Interviewer: How does a small protein grip a site where a strand's backbone needs hydrogen bonds and greasy side chains lie beside charged ones? The target is an anaphase-promoting complex subunit 4 WD40 domain-containing protein from Mucoraceae.

Its sequence, possibly a single domain: MIVSSNSGCFRSNSQKITAMAYSPPHLITAHANNTMEHYLVVSINGSLKIQFKQTLYGHTFRVDALAIDASKQRLVSGDRSGIKIWDLAAQSGECQATLENYTDQFNMPELPHAKINTIGFDEDKIVAILTLSKGPLIKSWSFDF

The starting minibinder, 63 residues long: MKYKEVNYTDLRKEFMKKYGISEEEFEKILYAYLLARKRDRKKLPKKVRKIAEEIMEYLEKRR

A model of the two together, with the target as the first chain:
């Protein structure tokens, strides 16, 4: 479901939304300036309202992959340099963890050409599919218990 | 946290051969499973779920 493109509904009043993810009640918007905003979609008197909760900082490139597990209050987001894990119940605006953080093409010469295609996760693992110049790659991180 | 990395093309070819599925079918199975909530994964057709679960086990075992 596309939430209204009217920027008056969103706290960020000038940034182009480049990706969105919705898993009730959580709505995540990603923006051209590499930030994300977290909203709650709530029902008030039979009408849906969008409430701003926080801005999520830390990505250094455009976020192209988003996954939400609303039951765990967890967001996983990816840009071409790395993946960040977020607690949507927190109000800090900072991620809980970063998996890979390539901020300089010196350390990863393929970085300007890398693309993160998709992310998925559950309680056991995070899986990402990326395209590098040498071809597509699947990366997987298993949580310890 | 344990990290694993797998060549996507090799994985795809192996599962296409094993199950006699097309490249498009493999991609749809993998993406549908990755994006499905865990509780919704049980609603996938039995064949799709079995293939997807084997892919995930493969990813967990590879180094």
């Amino acid at each position: 479901m596309i939430v209204s493109s009217n920027s008056g509904c969103f706290r960020s009043n000038s940034q182009k939304i480049t990706a969105m993810a919705y898993s009730p009640p959580h709505l995540i918007t990603a923006h051209a300036n590499n930030t994300m905003e977290h909203y709650l979609v709530v029902s008030i008197n039979g009408s849906l309202k969008i409430q701003f909760k926080q801005t999520l900082y830390g990505h250094t490139f455009r976020v192209d992959a988003l996954a939400i597990d609303a039951s765990k209050q967890r967001l996983v987001s990816g840009d071409r340099s790395g993946i960040k894990i977020w607690d949507l119940a927190a109000q800090s605006g900072e991620c809980q963890a970063t998996l890979e953080n390539y901020t300089d093409q010196f350390n990863m010469p393929e970085l300007p050409h890398a693309k993160i295609n998709t992310i998925g996760f559950d309680e056991d693992k995070i899986v990402a599919i990326l395209t590098l110049s040498k071809g597509p790659l699947i990366k997987s991180w298993s949580f310890d218990f | 946290m344990k990290y694993k990395e797998v060549n996507y093309t090799d994985l795809r070819k192996e599962f296409m051969k094993k199950y006699g599925i097309s490249e498009e079918e493999f991609e749809k199975i993998l993406y549908a499973y990755l994006l499905a909530r865990k509780r919704d994964r049980k609603k996938l057709p039995k064949k799709v779920r079995k293939i997807a679960e084997e892919i995930m086990e493969y990813l967990e075992k590879r180094r």

Designer: The binder pairs a strand with the target's and lays helices against the neighbouring surface. All structures and mutation effects here are computed predictions, not measurements. Each mutant alters the incumbent, the best binder so far.

Interviewer: The binder's strand residue Glu5 touches target Leu137 and Lys139. What about glutamine in its place?

Designer: It scores below the starting design, with no reliable pose. Glutamine keeps the size, so the lost charge may matter.

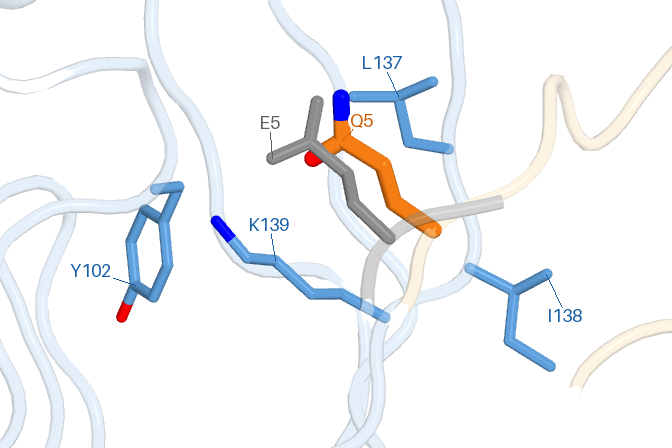
Glutamine in place of Glu5 near target Leu137 and Lys139, with the old side chain gray, the new orange and target residues blue. Only one of the repeated predictions is pictured each time, with dashes for its possible hydrogen bonds; the description keeps to bonds found in a majority of the models.

Interviewer: Take isoleucine in place of Tyr3, glutamate of Tyr8, phenylalanine of Leu30 and alanine of Glu60. On the target, the originals respectively touch Lys139 and Trp141, Pro136 through Ile138, Ile129, and Lys125.

Designer: Predicted binding is weaker, and placement uncertain. Losing aromatic packing and a salt bridge could contribute.

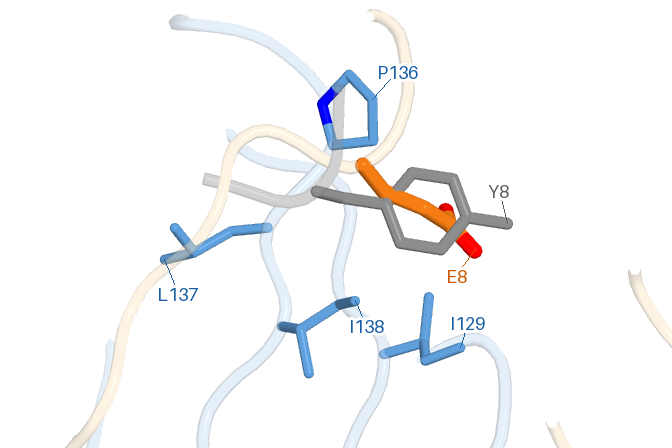
Glutamate in place of Tyr8, near target Pro136 through Ile138.

Interviewer: And glutamine in place of Lys4, whose backbone pairs with target Ser140?

Designer: Predicted binding is far stronger, making this the incumbent. The pairing persists, binder Asn7 bonds to target Lys134's backbone, and binder Arg12 meets target Pro136, although binder Met1 and Met56 lose contacts. The local contacts don't explain the gain.

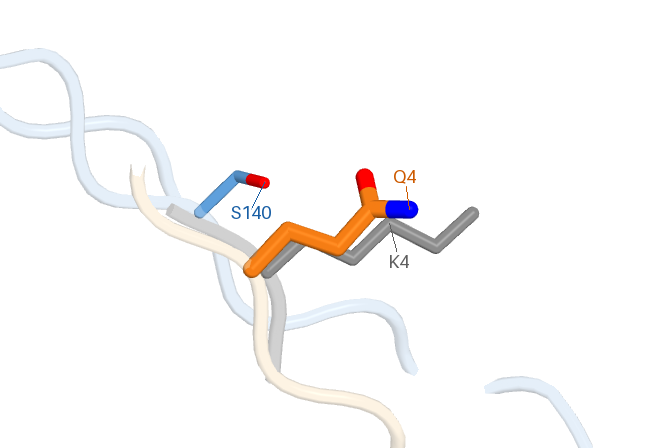
Glutamine in place of Lys4, beside target Ser140.

Interviewer: What of isoleucine in place of Tyr3, lysine of Asn7, serine of Leu30 and tyrosine of Leu35? The strand pair contacts target Lys139, Trp141 and Lys134; the second-helix leucines cover a target patch including Val127 and Ile129.

Designer: The predicted effect is strongly negative, with no dependable pose. Shrinking one leucine and enlarging the other may spoil the helix's fit.

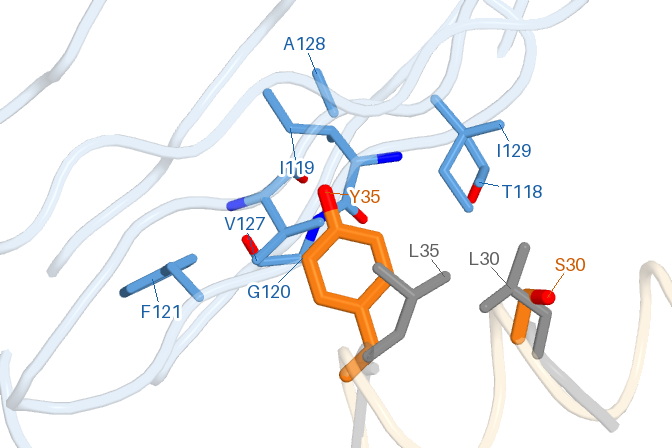
Tyrosine in place of Leu35 and serine of Leu30, overlaid on the earlier pose near target Val127 and Ile129.

Interviewer: Suppose we have glutamate in place of Lys2, asparagine of Val6, lysine of Asn7 and isoleucine of Leu35? The first three bond to the target backbone at Ser142, Ile138 and Lys134; Leu35 covers target Thr118 through Gly120.

Designer: That scores far below the incumbent and finds no clear position. Asparagine favors strands less than valine does, one possible cause.

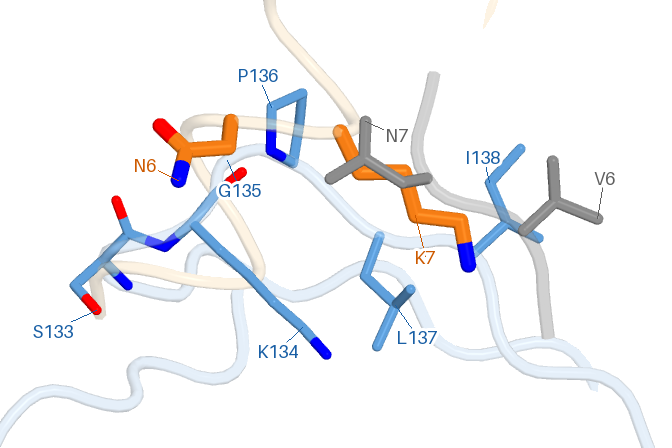
Lysine in place of Asn7 and asparagine of Val6, overlaid on the earlier pose near target Lys134 and Ile138.

Interviewer: Now glutamate in place of Lys2, phenylalanine of Tyr3, isoleucine of Leu35 and glutamate of Lys38, whose respective target partners include Ser142, Trp141, Val127 and Asp124?

Designer: Predicted binding is much weaker, the arrangement unresolved. Reversing Lys38's charge may turn a salt bridge into repulsion.

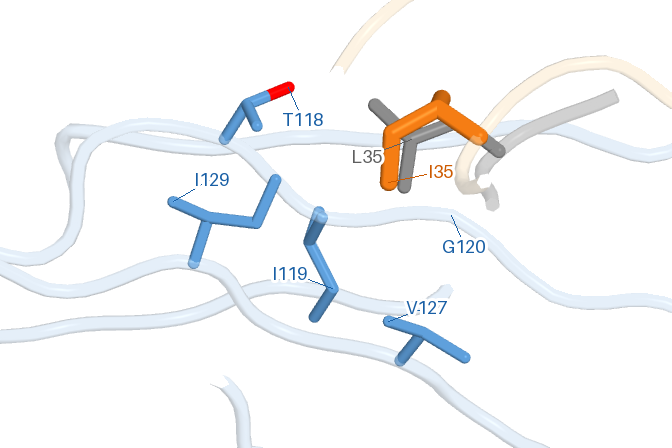
Isoleucine in place of Leu35, near target Thr118 and Val127.

Interviewer: What about just isoleucine in place of Glu5, against target Leu137 and Lys139?

Designer: It is predicted to be very harmful, leaving no trustworthy contacts. Glutamate's charge may be useful in this particular sequence.

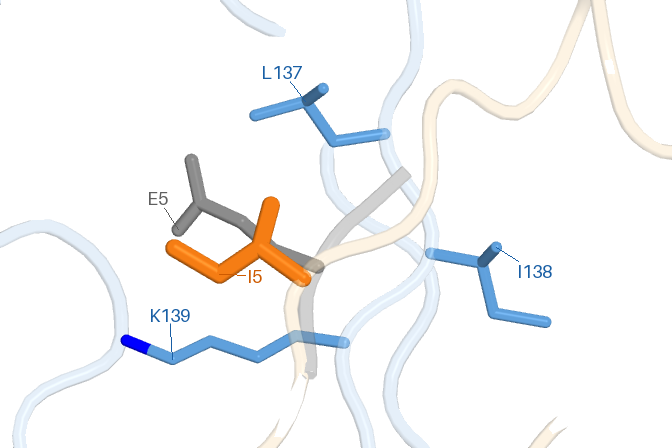
Isoleucine in place of Glu5, near target Leu137 and Lys139.

Interviewer: Consider asparagine in place of both Lys2 and Gln4, phenylalanine of Arg12 and glutamate of Lys38. Their target partners are Ser142, Ser140, Pro136 and Asp124.

Designer: The mutant scores far below the incumbent, without a settled pose. Poorer strand formation and charge repulsion are both plausible.

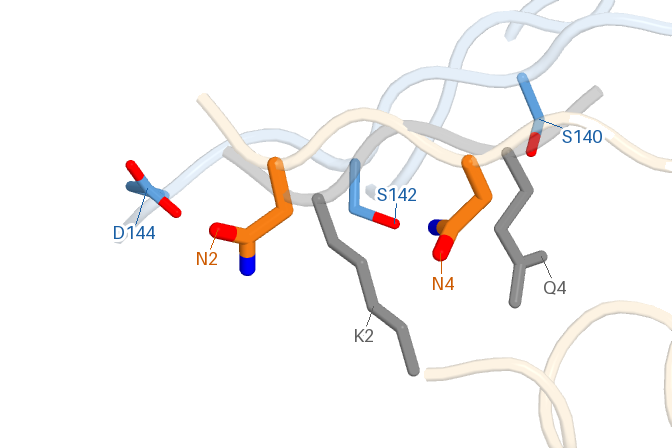
Asparagine in place of Lys2 and Gln4, near target Ser142 and Ser140.

Interviewer: And glutamate in place of Tyr3 with isoleucine in place of Glu5? Both originals lean on target Lys139.

Designer: Together their predicted effect is strongly negative. No reliable structure emerges, and since the isoleucine does badly alone, the glutamate's part is unknown.

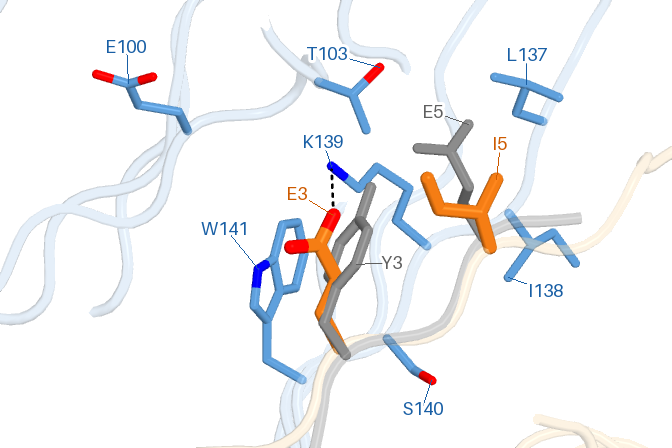
Glutamate in place of Tyr3 and isoleucine of Glu5, around target Lys139.

Interviewer: In the second helix, Tyr31 touches target Thr118 and Ile129, and Leu34 touches target Val127 and Ile138. What about glutamine and glutamate, respectively, in their places?

Designer: Predicted binding is far weaker, with uncertain placement. Polar groups probably pay to shed water against this greasy surface.

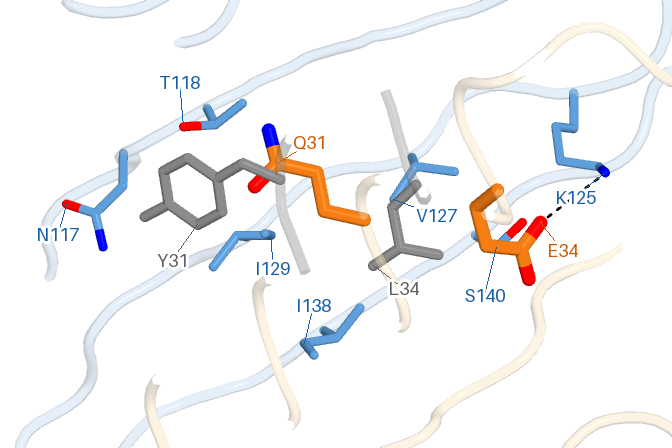
Glutamine in place of Tyr31 and glutamate of Leu34, near target Val127 and Ile129.

Interviewer: How does phenylalanine fare in place of Leu30, which rests on target Ile129 and Ile138?

Designer: It scores far below the incumbent. The ring reaches both isoleucines, but binder Asn7 loses its hydrogen bond and binder Tyr8 some packing. The extra bulk may displace them.

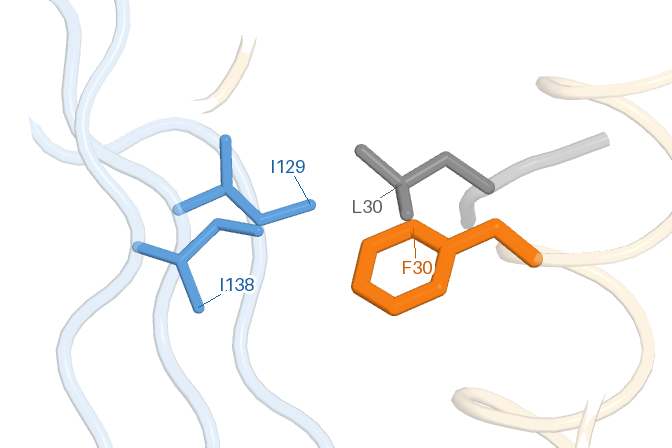
Phenylalanine in place of Leu30, beside target Ile129 and Ile138.

Interviewer: And valine in place of Leu59, which grazes target Ile138 from the fourth helix?

Designer: It is predicted to be harmless. Valine settles against Ile138 without evident benefit, so the incumbent stays.

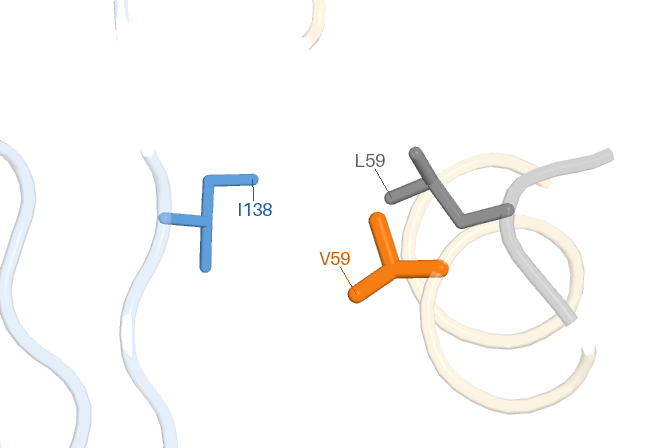
Valine in place of Leu59, beside target Ile138.

Interviewer: What about phenylalanine in place of Tyr3 and arginine of Glu5, both touching target Lys139?

Designer: The pair is predicted to be very harmful, and yields no convincing pose. Arginine may repel that lysine.

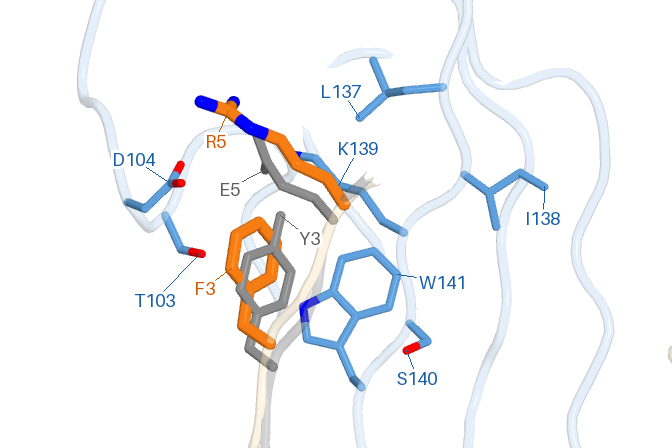
Arginine in place of Glu5 and phenylalanine of Tyr3, near target Lys139 and Trp141.

Interviewer: Take histidine in place of Leu35, which covers target Thr118 through Gly120 and Val127, plus valine in place of Leu59, near target Ile138.

Designer: This scores above the incumbent, and both mutations carry forward. His35 hydrogen-bonds to target Thr118 and Val59 meets target Ile138. The fourth helix gains other contacts, while binder Asn7, Arg12 and Leu30 lose some. Valine alone is neutral, so histidine probably drives the gain, perhaps through its new bond.

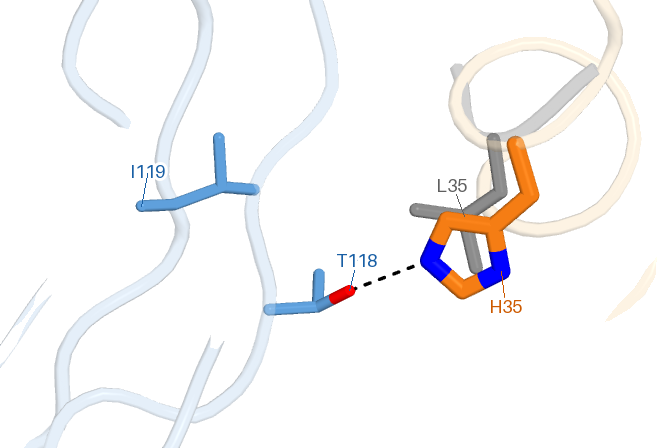
Histidine in place of Leu35 near target Thr118, with the old binder overlaid on the new pose.

Interviewer: Now phenylalanine in place of Met1, tyrosine of Val6, histidine of Asn7 and asparagine of Glu60? Met1 nestles against target Leu99, Trp141 and Phe143, the strand pair runs along target Pro136 through Ile138, and Glu60 bridges to target Lys125.

Designer: Predicted binding is much weaker, with no dependable arrangement. Crowding by the rings or the missing salt bridge could be responsible.

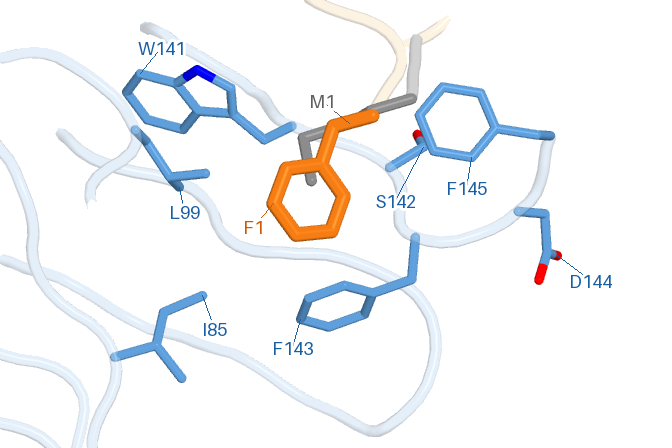
Phenylalanine in place of Met1, near target Leu99, Trp141 and Phe143.

Interviewer: What of arginine in place of Lys2, glutamate of Tyr3, methionine of Leu34 and glutamine of Arg37? Lys2 pairs with target Ser142, Tyr3 touches target Lys139 and Trp141, Leu34 touches target Val127, and Arg37, in a loop, has no lasting partner.

Designer: The predicted effect is positive, and all four enter the incumbent. Arg2 keeps the pairing. Glu3 still touches target Trp141 and, like binder Glu5, now forms a salt bridge with target Lys139. Met34 spans target Ile119, Val127 and Ile129, while Gln37 bonds to target Ile68's backbone and touches target Asp69. Charge matching and broader packing may both help, but no mutation can be singled out.

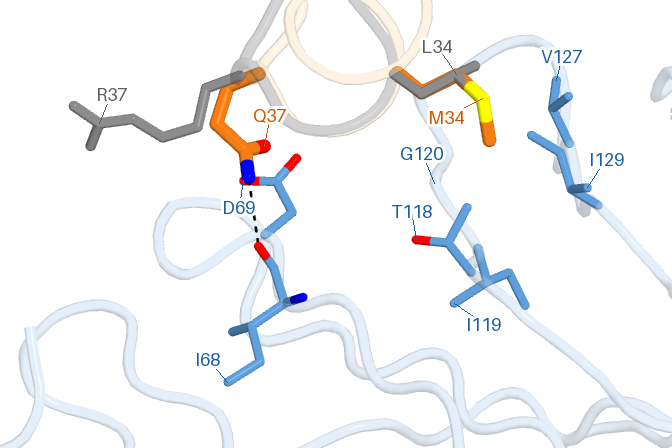
Methionine in place of Leu34 and glutamine of Arg37, near target Ile68, Ile119 and Val127.

Interviewer: In this setting, what about phenylalanine in place of Leu30, now touching target Ile138?

Designer: It scores below the incumbent. The ring adds target Ile129, but binder Glu5 loses its salt bridge and binder Gln37 switches to target Phe121's backbone. Bulk here may shift the interface.

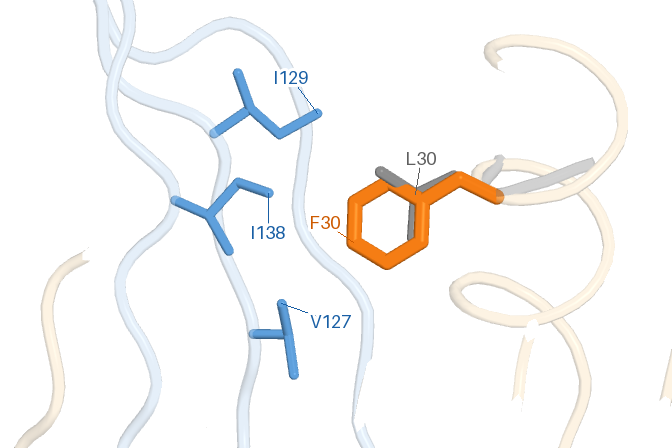
Phenylalanine in place of Leu30, near target Val127, Ile129 and Ile138.

Interviewer: And that same mutation beside target Ile138, plus proline in place of Asn7, which brushes target Pro136 and Leu137?

Designer: Predicted binding is weaker. Proline stays peripheral, and the ring again meets both target isoleucines. Given its effect alone, phenylalanine is the likelier cause.

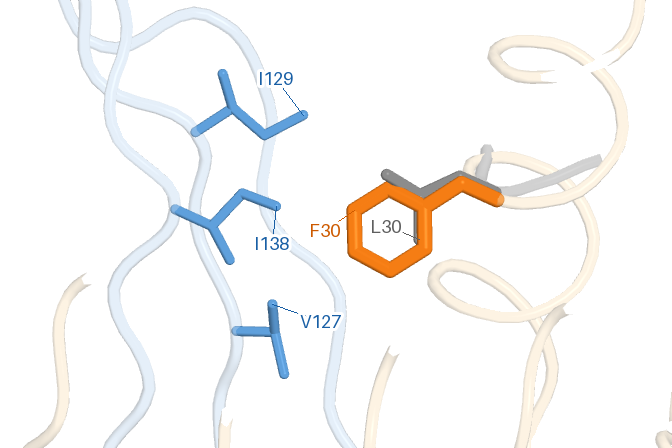
Phenylalanine in place of Leu30, with target Val127, Ile129 and Ile138.

Interviewer: What about proline in place of the lightly engaged Asn7, with isoleucine in place of Glu5, which bridges to target Lys139?

Designer: The mutant scores about level, so the incumbent stands. Isoleucine lies against target Leu137 and Lys139, and proline still makes little contact. Binder Glu3 may now supply enough negative charge, though proline's contribution isn't separable.

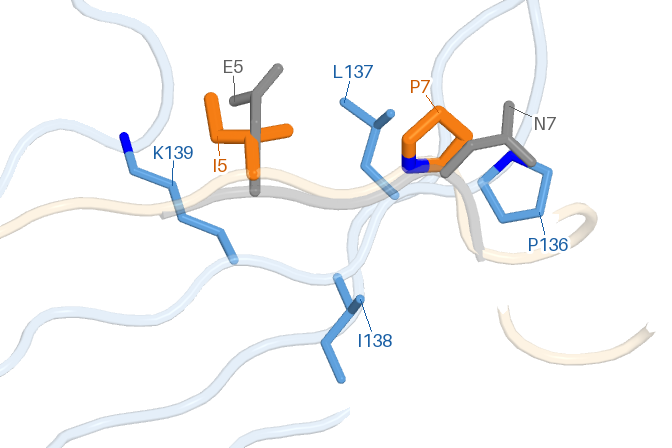
Isoleucine in place of Glu5 and proline of Asn7, along target Pro136 through Lys139.

Interviewer: Which design comes out best?

Designer: The one carrying Arg2, Glu3, Gln4, Met34, His35, Gln37 and Val59. It scores far above the start, with a confidently predicted interface.

Its sequence: MREQEVNYTDLRKEFMKKYGISEEEFEKILYAYMHAQKRDRKKLPKKVRKIAEEIMEYVEKRR

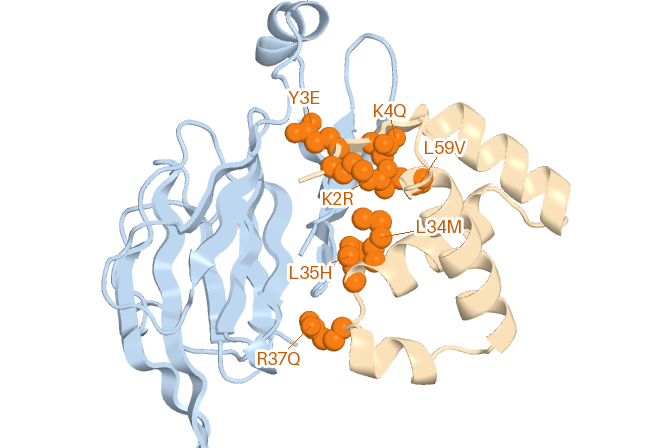
The final complex, with target pale blue, binder pale orange and side chains that differ from the start as orange spheres.

Interviewer: So what does this target want from a binder?

Designer: The predictions favor backbone pairing from binder positions 2, 4, 6 and 8 to target Ser142, Ser140, Ile138 and Pro136, with glutamine clearly preferred over lysine at 4. Binder Met1, Tyr8, Leu30, Tyr31 and Met34 provide hydrophobic cover, and His35 and Gln37 add hydrogen bonds beside it. Charges are complementary: binder glutamates at 3 and 5 face target Lys139, binder Glu60 faces target Lys125, and binder Lys38 and Arg41 meet target Asp124 and Asp122.

They disfavor phenylalanine at 30 and leaving target Lys139 without an acidic neighbour. Less certainly, because those mutations come in groups, they argue against glutamate at 8, 34 or 38, glutamine at 31, and asparagine at the strand's paired positions.